The target is a bacterial protein annotated as a putative addiction module antidote protein, and the binder is a nanobody.

Target sequence: MTLETMPFDIAEHLNTPEEIREFLQEVAATGDESDFIHALSTAARAKGMTEIAKKVGVTRSSLYRSLAKSGNPRFSTIYKVTKALGVKLVVV

Starting nanobody: EVQLVESGGGLVQPGRSLTLSCAASGFTIEHFPLGWYRQAPGKQRELVAAIYAGFTKYADSVKGRFTISRDNAKNSIYLQMNSLRPEDTALYYCAAFDMDTGEDYWGQGTQVTVSS

Folding the sequences together gives this model.
């Protein structure tokens, strides 16, 4: 399937920073850890995977693999992705 | 074998309600992005609603009228359609996306016709 024939990609429906933040917040609250890693991948695709990979300091393919469900990204990767997306991680 | 099977479509009058169901087999829906799409004659397929974990997203044309939900125990996805309009007439498809393989799965569709 081409990307254009996969209309079911939530990334294509996250069009503002607010929508991306709300998506990440809801998945963090209601999903498990692998759901959140997938949500980061989805948010990165919504923003632009190449742009996010550049800000994180990795290749586009490396970022895709790290954020796949079978991936096990380092926390430093997760932190950098959230920062590149303009989203803060906080401890309360 | 992965399958998605839609049901619940039919002919209804404007202003009435329908509930569409989508039964999944061959995989467990809990951690999949899931959605409902529709395609009217002569138009492109469009997203109606999506759900992933607790996140939901709706097309502007259906907000406040349609509700997507799922039941993990029954491995099923639902679309509650209230206040139906003639422009909601379409073939409705259930979809799931496998984030690990990059593949999506689609049902065969169920027809909804809203007419006087």
């Amino acid at each position: 399937m081409t990307l254009e024939t996969m209309p079911f990609d939530i990334a294509e429906h996250l069009n503002t920073p607010e929508e991306i933040r709300e998506f990440l917040q809801e998945v963090a609250a209601t999903g498990d850890e692998s759901d959140f890693i997938h949500a980061l991948s989805t948010a990165a695709r919504a923003k632009g995977m190449t742009e996010i990979a550049k800000k994180v300091g990795v290749t586009r393919s490396s970022l895709y693999r790290s954020l796949a469900k079978s991936g096990n990204p380092r926390f430093s990767t997760i932190y950098k992705v959230t920062k590149a997306l303009g989203v803060k991680l906080v401890v309360v | 074998e992965v399958q998605l099977v839609e049901s619940g479509g039919g002919l209804v009058q404007p202003g009435r309600s329908l509930t569409l169901s989508c039964a999944a087999s061959g995989f467990t829906i809990e951690h999949f992005p899931l959605g409902w799409y529709r395609q009217a004659p002569g138009k492109q397929r469009e997203l109606v609603a999506a759900i992933y974990a607790g996140f939901t997203k709706y097309a502007d044309s259906v907000k406040g009228r349609f509700t997507i939900s799922r039941d993990n125990a029954k491995n099923s996805i639902y679309l509650q359609m209230n206040s139906l309009r003639p422009e909601d007439t379409a073939l409705y498809y259930c979809a799931a996306f496998d984030m690990d393989t990059g593949e999506d799965y689609w049902g065969q569709g169920t027809q909804v016709t809203v007419s006087s």

The site combines a loop carrying the target's Phe8 with a mostly helical surface, where hydrophobic Ile10, Phe23 and Val27 lie among His13, Glu19, Asp35 and His38. Numbering runs sequentially along each chain, not by an antibody scheme. All structures and outcomes here are computed predictions, plausible but untested by experiment.

Trial 1. The binder's Asp104, in CDR3, only grazes target Met6. How is binding affected by D104S?

Prediction: Positively, and the replacement is carried forward. Ser104 rests against target Pro7 and Phe8 and hydrogen-bonds to the Phe8 backbone, while binder Trp106 gains a bond to the Met6 backbone. A small, neutral side chain probably lets this loop settle closer.

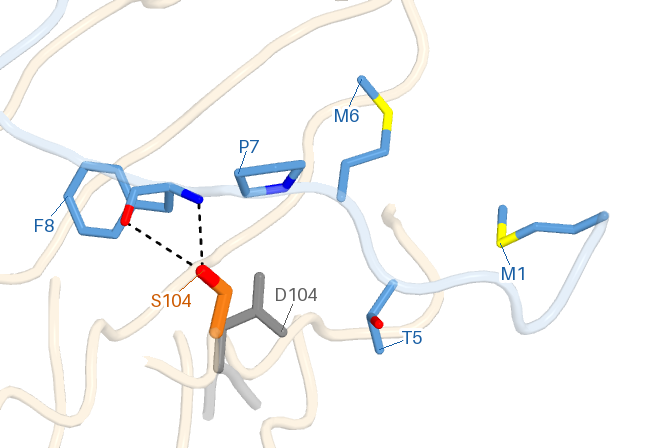
D104S beside target Met6, Pro7 and Phe8, with the old side chain gray, the new one orange and target residues blue. The close-ups each come from a single predicted structure, whose polar contacts are dashed; the text goes by what most predictions agree on, which may be fewer bonds.

Trial 2. Binder Leu34, in CDR1, hardly reaches target Phe8, while Tyr52, in CDR2, lies against Phe23 and Val27 and hydrogen-bonds to Asp35. Does a variant with L34Y and Y52L bind better or worse than the best design so far?

Prediction: Worse; modelled binding drops. Tyr34 stays marginal. Leu52 keeps the hydrophobic contacts and reaches target His38, but cannot bond to Asp35. The missing hydroxyl may be responsible, though neither replacement is tested alone.

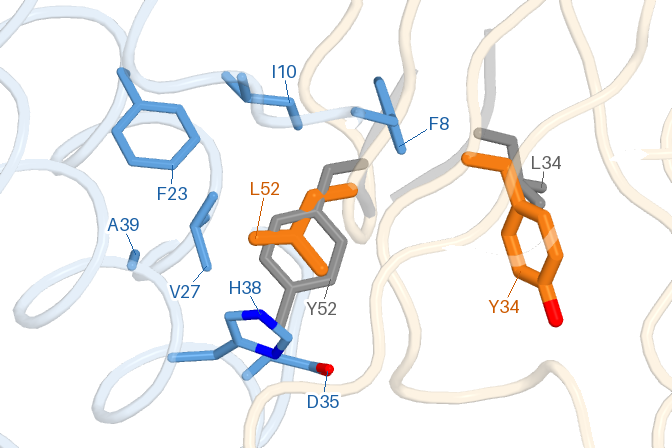
Y52L and L34Y with target Phe8, Phe23, Val27, Asp35 and His38.

Trial 3. His31, in the binder's CDR1, touches target Asp35 and hydrogen-bonds to it. What does H31Y do to affinity?

Prediction: It sharply lowers the expected affinity. Tyr31 finds no stable contact, and binder Tyr52 loses its bond to the Asp35 backbone. The larger ring seems unable to fit where histidine does.

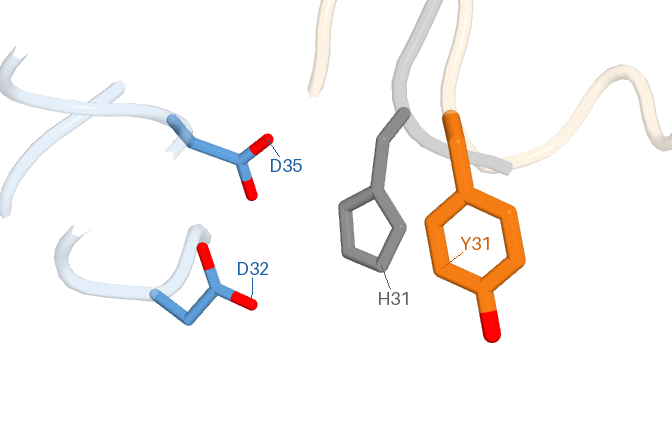
H31Y near target Asp32 and Asp35.

Trial 4. Binder Phe55, in CDR2, leans on target Phe23 and Glu26. How does binding respond to F55Y?

Prediction: Hardly at all, so Phe55 stays. Tyrosine touches the same residues, suggesting that the ring does the work and the hydroxyl adds little.

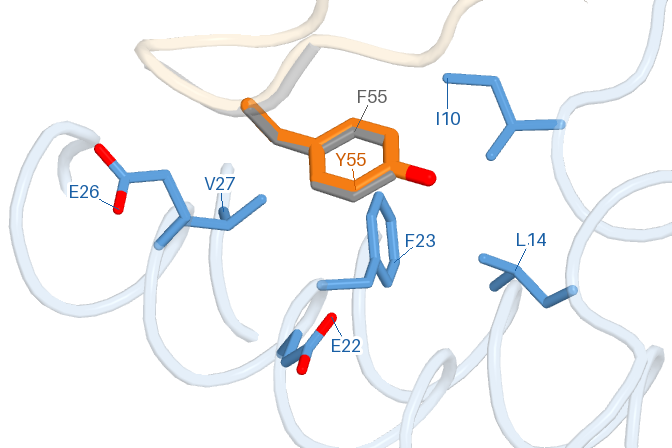
F55Y with target Phe23, Glu26 and their neighbours.

Trial 5. H31K puts lysine in place of the binder histidine that bonds to target Asp35. Is this variant a better or worse binder?

Prediction: Worse; computed binding falls, even though Lys31 forms salt bridges with target Asp32 and Asp35. The contacts alone do not explain this. Perhaps restraining and partly desolvating a flexible lysine costs more than the charge pairing returns.

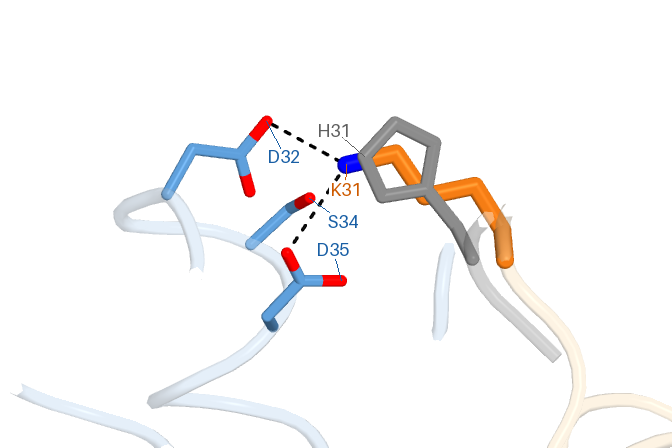
H31K beside target Asp32, Ser34 and Asp35.

Trial 6. Binder Leu34 skims target Phe8, and Met99, in CDR3, sits against His38. What do L34V and M99F do to affinity?

Prediction: Nothing meaningful; modelled affinity holds steady, and neither is kept. Both new residues repeat the old contacts. Binder Trp106 loses its hold on target Met6, which hints that this contact is dispensable.

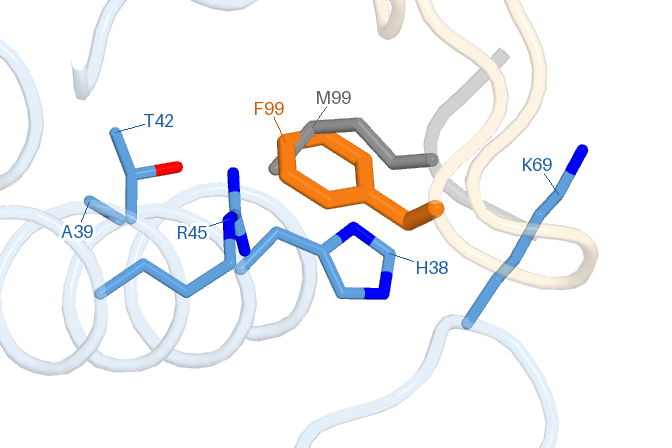
M99F near target His38, Ala39 and Thr42.

Trial 7. The binder's Gly35, in CDR1, scarcely meets target Phe8, while its Phe55 contacts Phe23 and Glu26. How is binding affected by G35F with F55Y?

Prediction: Negatively. Phe35 reaches target Asp9 and Ile10, but binder Tyr37 loses a hydrogen bond to His13, and binder Ala50 parts from Phe8. Since F55Y alone is neutral, the likely cause is the new bulk at position 35 disturbing its neighbours.

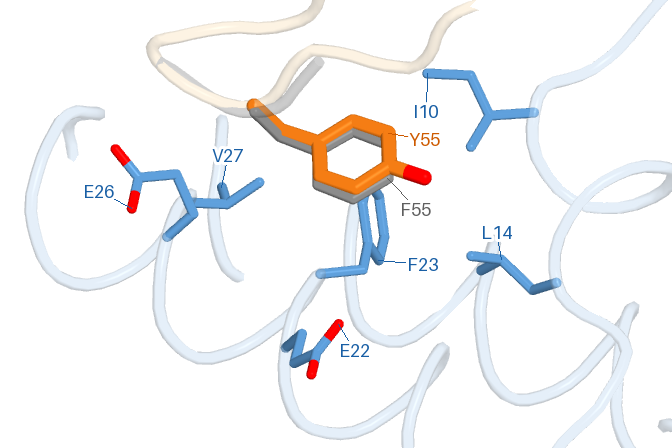
F55Y among target Leu14, Phe23 and Glu26.

Trial 8. Binder Leu34 is at the fringe of target Phe8, whereas Ser104 fits against Pro7 and Phe8 and bonds to the latter's backbone. Would a variant carrying L34I and S104R bind better or worse?

Prediction: Far worse in the model. Ile34 remains peripheral, and Arg104 merely brushes the loop, without serine's bond. Binder Tyr37 gains bonds to the loop backbone, but Tyr52 and Trp106 each lose one to the target. Arginine may be too long here, though L34I could contribute.

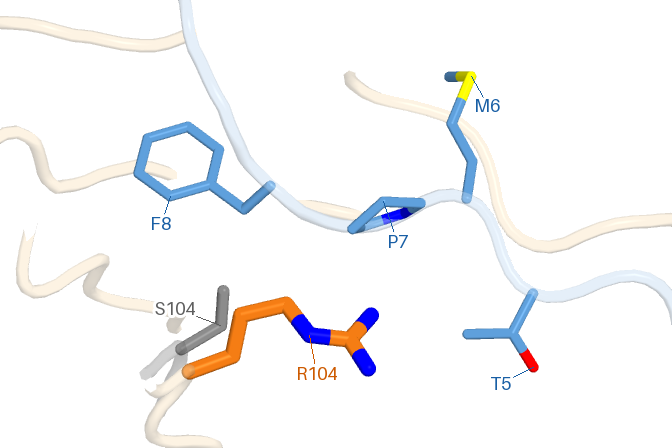
S104R alongside target Thr5, Met6, Pro7 and Phe8.

Trial 9. Ala95, at the start of the binder's CDR3, touches target Phe8. What does A95I do to affinity?

Prediction: It greatly lowers the computed affinity. Ile95 still meets Phe8, but binder Ser104 and Trp106 no longer pack against that residue. The branched side chain probably crowds the ring out of its pocket.

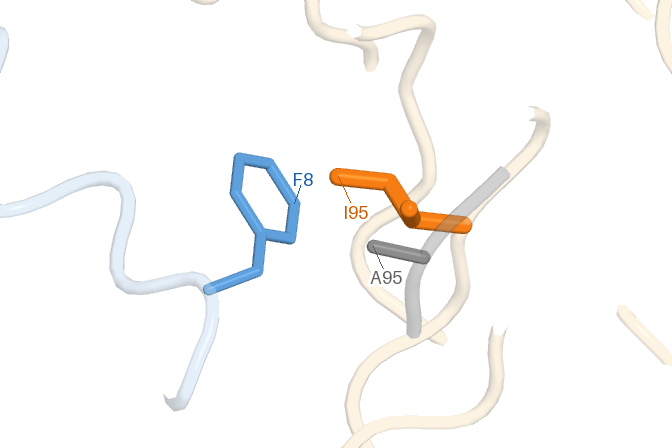
A95I next to target Phe8.

Trial 10. In the binder's CDR3, Phe97 contacts target Phe8, and Asp100 only brushes His38 and the stretch from Ala68 to Ser70. How do F97Q and D100E affect binding?

Prediction: Positively, and both join D104S in the best design so far. Gln97 keeps the Phe8 contact and hydrogen-bonds to target Asp9 and the Ile10 backbone. Glu100 bonds to target His38 and lies against Lys69, plausibly thanks to its extra length. Either replacement, or both, could account for the gain.

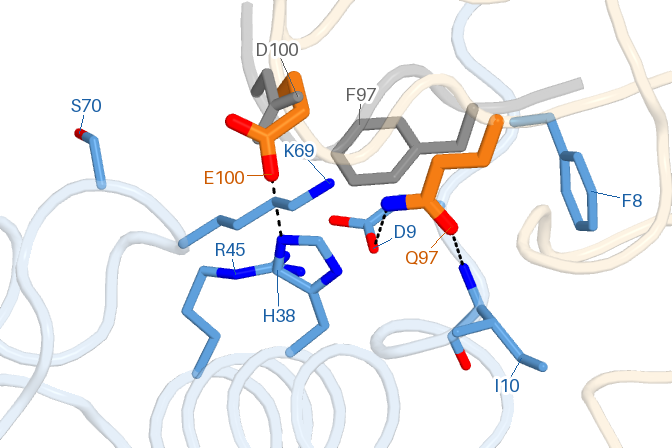
F97Q and D100E with target Phe8, Asp9, Ile10, His38 and Lys69.

Trial 11. In the binder's CDR2, Ala53 touches target Val27 and Thr30, and Phe55 now spans Ile10, Leu14, Glu22, Phe23 and Glu26. Is binding better or worse with A53L and F55Y?

Prediction: Neither; it is expected to be about the same, and the pair is set aside. Tyr55 keeps the ring's contacts, while Leu53 shifts to target Gly31 and Asp35. Binder Tyr52 loses its bond to the Asp35 side chain, perhaps offset by a new salt bridge from binder Glu100 to Lys69.

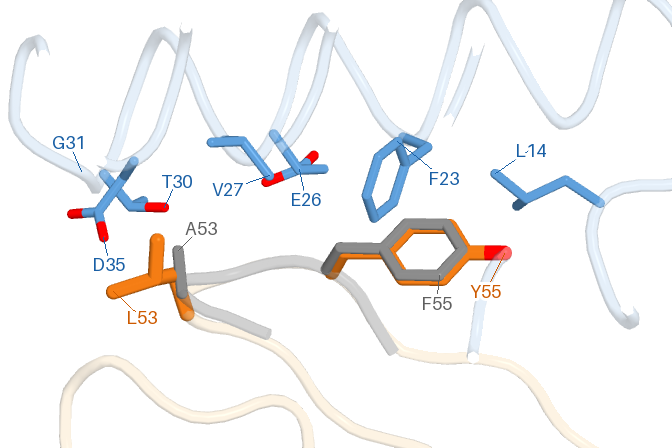
F55Y and A53L with target Phe23, Val27, Thr30, Gly31 and Asp35.

Trial 12. Binder Gln97 contacts target Phe8 and Asp9, bonding to Asp9 and the Ile10 backbone. What does Q97M do to affinity?

Prediction: Very little, so Gln97 remains. Met97 preserves the packing without the hydrogen bonds, and binder Ala50 regains contact with Phe8 and Ile10. Glutamine's bonds therefore appear replaceable.

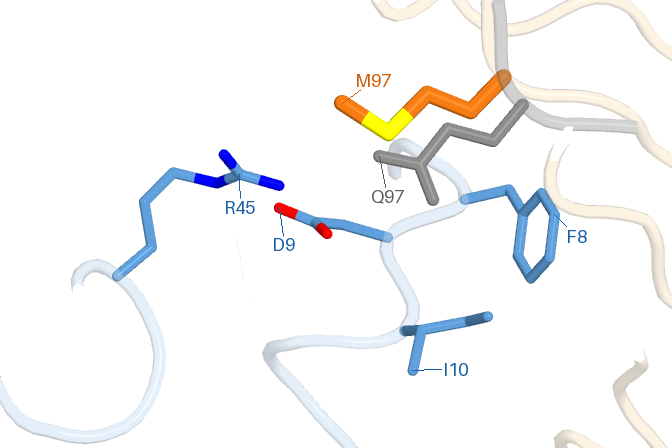
Q97M beside target Phe8, Asp9 and Ile10.

Trial 13. Binder Phe55 covers the patch around target Phe23, while Lys57, also in CDR2, bonds to the His13 backbone and forms a salt bridge with Glu19. How is binding affected by F55M and K57S?

Prediction: Very negatively. The model cannot place the nanobody reliably, so no new contacts can be described. Removing an aromatic ring and a positive charge together may leave CDR2 poorly anchored.

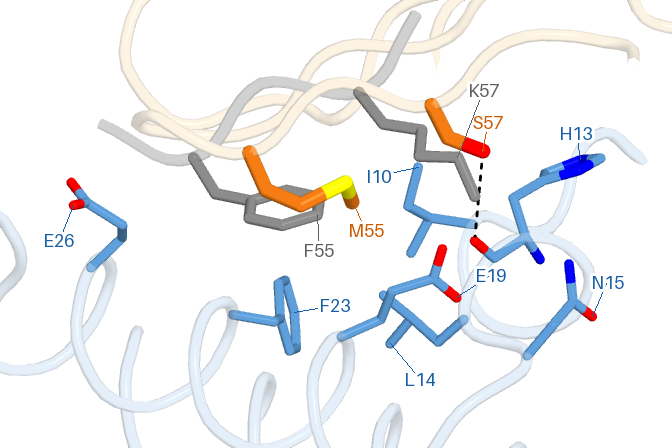
F55M and K57S with target His13, Leu14, Glu19 and Phe23.

Trial 14. The binder's Lys57 holds target His13 and Glu19, and its Ser104 holds Pro7 and Phe8. Does the variant with K57N and S104V bind better or worse than the best design so far?

Prediction: Much worse; modelled binding falls steeply. Asn57 just grazes His13, with no salt bridge, and Val104 touches Phe8 without bonding to its backbone. Binder Tyr37, Tyr52 and Gln97 also lose hydrogen bonds. The lost polar contacts probably matter, but the two replacements cannot be separated.

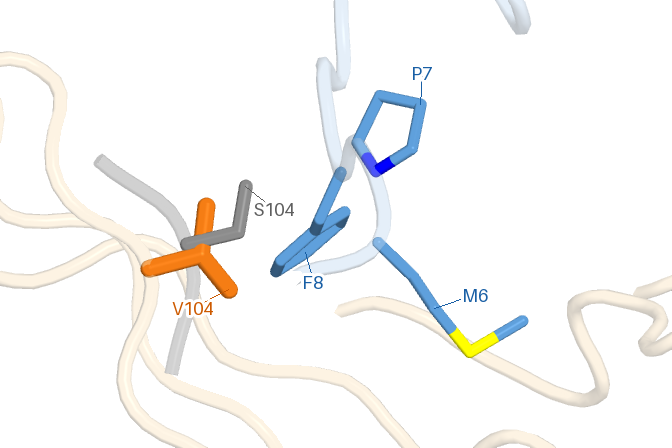
S104V against target Met6, Pro7 and Phe8.

Trial 15. Binder Pro33, in CDR1, rests on target Phe8 and Ile10, while Gly102, in CDR3, makes no lasting contact. What do P33A and G102L do to affinity?

Prediction: They raise the expected affinity, and both are carried forward. Ala33 retains proline's partners, Leu102 lies against target Arg45, and binder Ala50 and Met99 pick up Ile10. More extensive packing is a plausible reason, though each replacement's share is unknown.

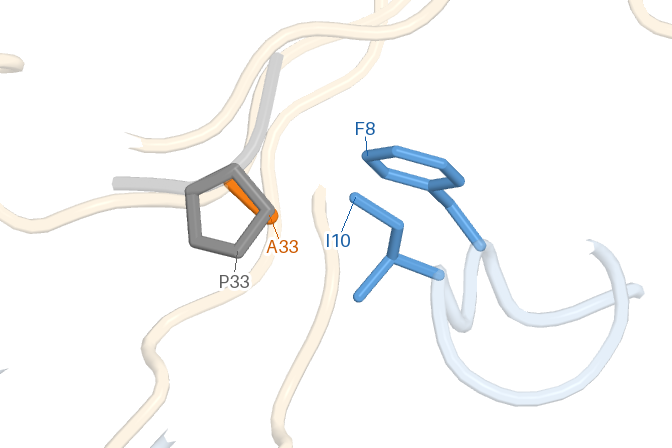
P33A beside target Phe8 and Ile10.

Trial 16. Binder Ala95 still sits against target Phe8. How is binding affected by A95S?

Prediction: It isn't, really, and alanine is retained. Ser95 keeps the contact, although binder Phe55 loses touch with target Glu26. Set beside A95I, this suggests that size matters more than polarity here.

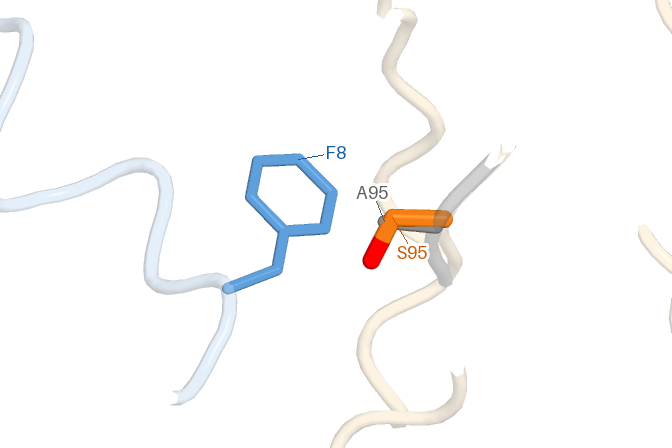
A95S next to target Phe8.

The best design overall carries P33A, F97Q, D100E, G102L and D104S, and is predicted to bind far better than the starting nanobody.

Final sequence: EVQLVESGGGLVQPGRSLTLSCAASGFTIEHFALGWYRQAPGKQRELVAAIYAGFTKYADSVKGRFTISRDNAKNSIYLQMNSLRPEDTALYYCAAQDMETLESYWGQGTQVTVSS

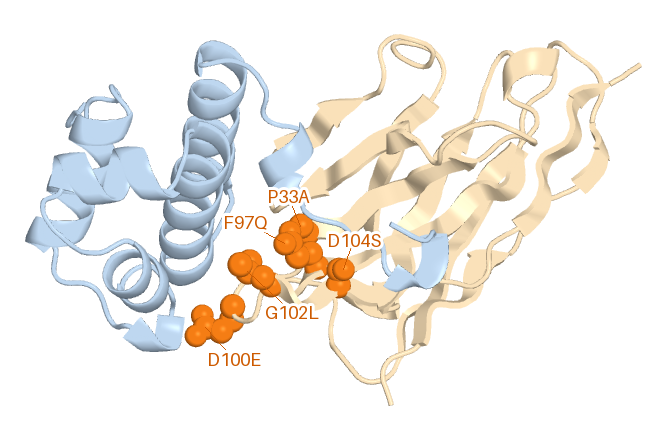
The whole final complex, with the target pale blue, the binder pale orange and side chains that differ from the start as orange spheres.

The predictions favor a binder that surrounds target Phe8 without crowding it. That means aromatic Tyr37 and Trp106 beside small residues at 35 and 95, with serine at 104 bonding to the loop backbone. Glutamine and methionine serve about equally at 97. Glu100 and Leu102 extend CDR3 toward target His38, Lys69 and Arg45, though each is supported only as half of a pair.

Along the helices, the favored binder keeps His31 and Tyr52 for hydrogen bonds to target Asp35, an aromatic ring at 55 over Phe23, and Lys57 for His13 and Glu19. The predictions argue against bulk at binder positions 35 and 95 and against tyrosine or lysine at 31. On the evidence of paired replacements, they also discourage giving up Tyr52, Lys57 or Ser104.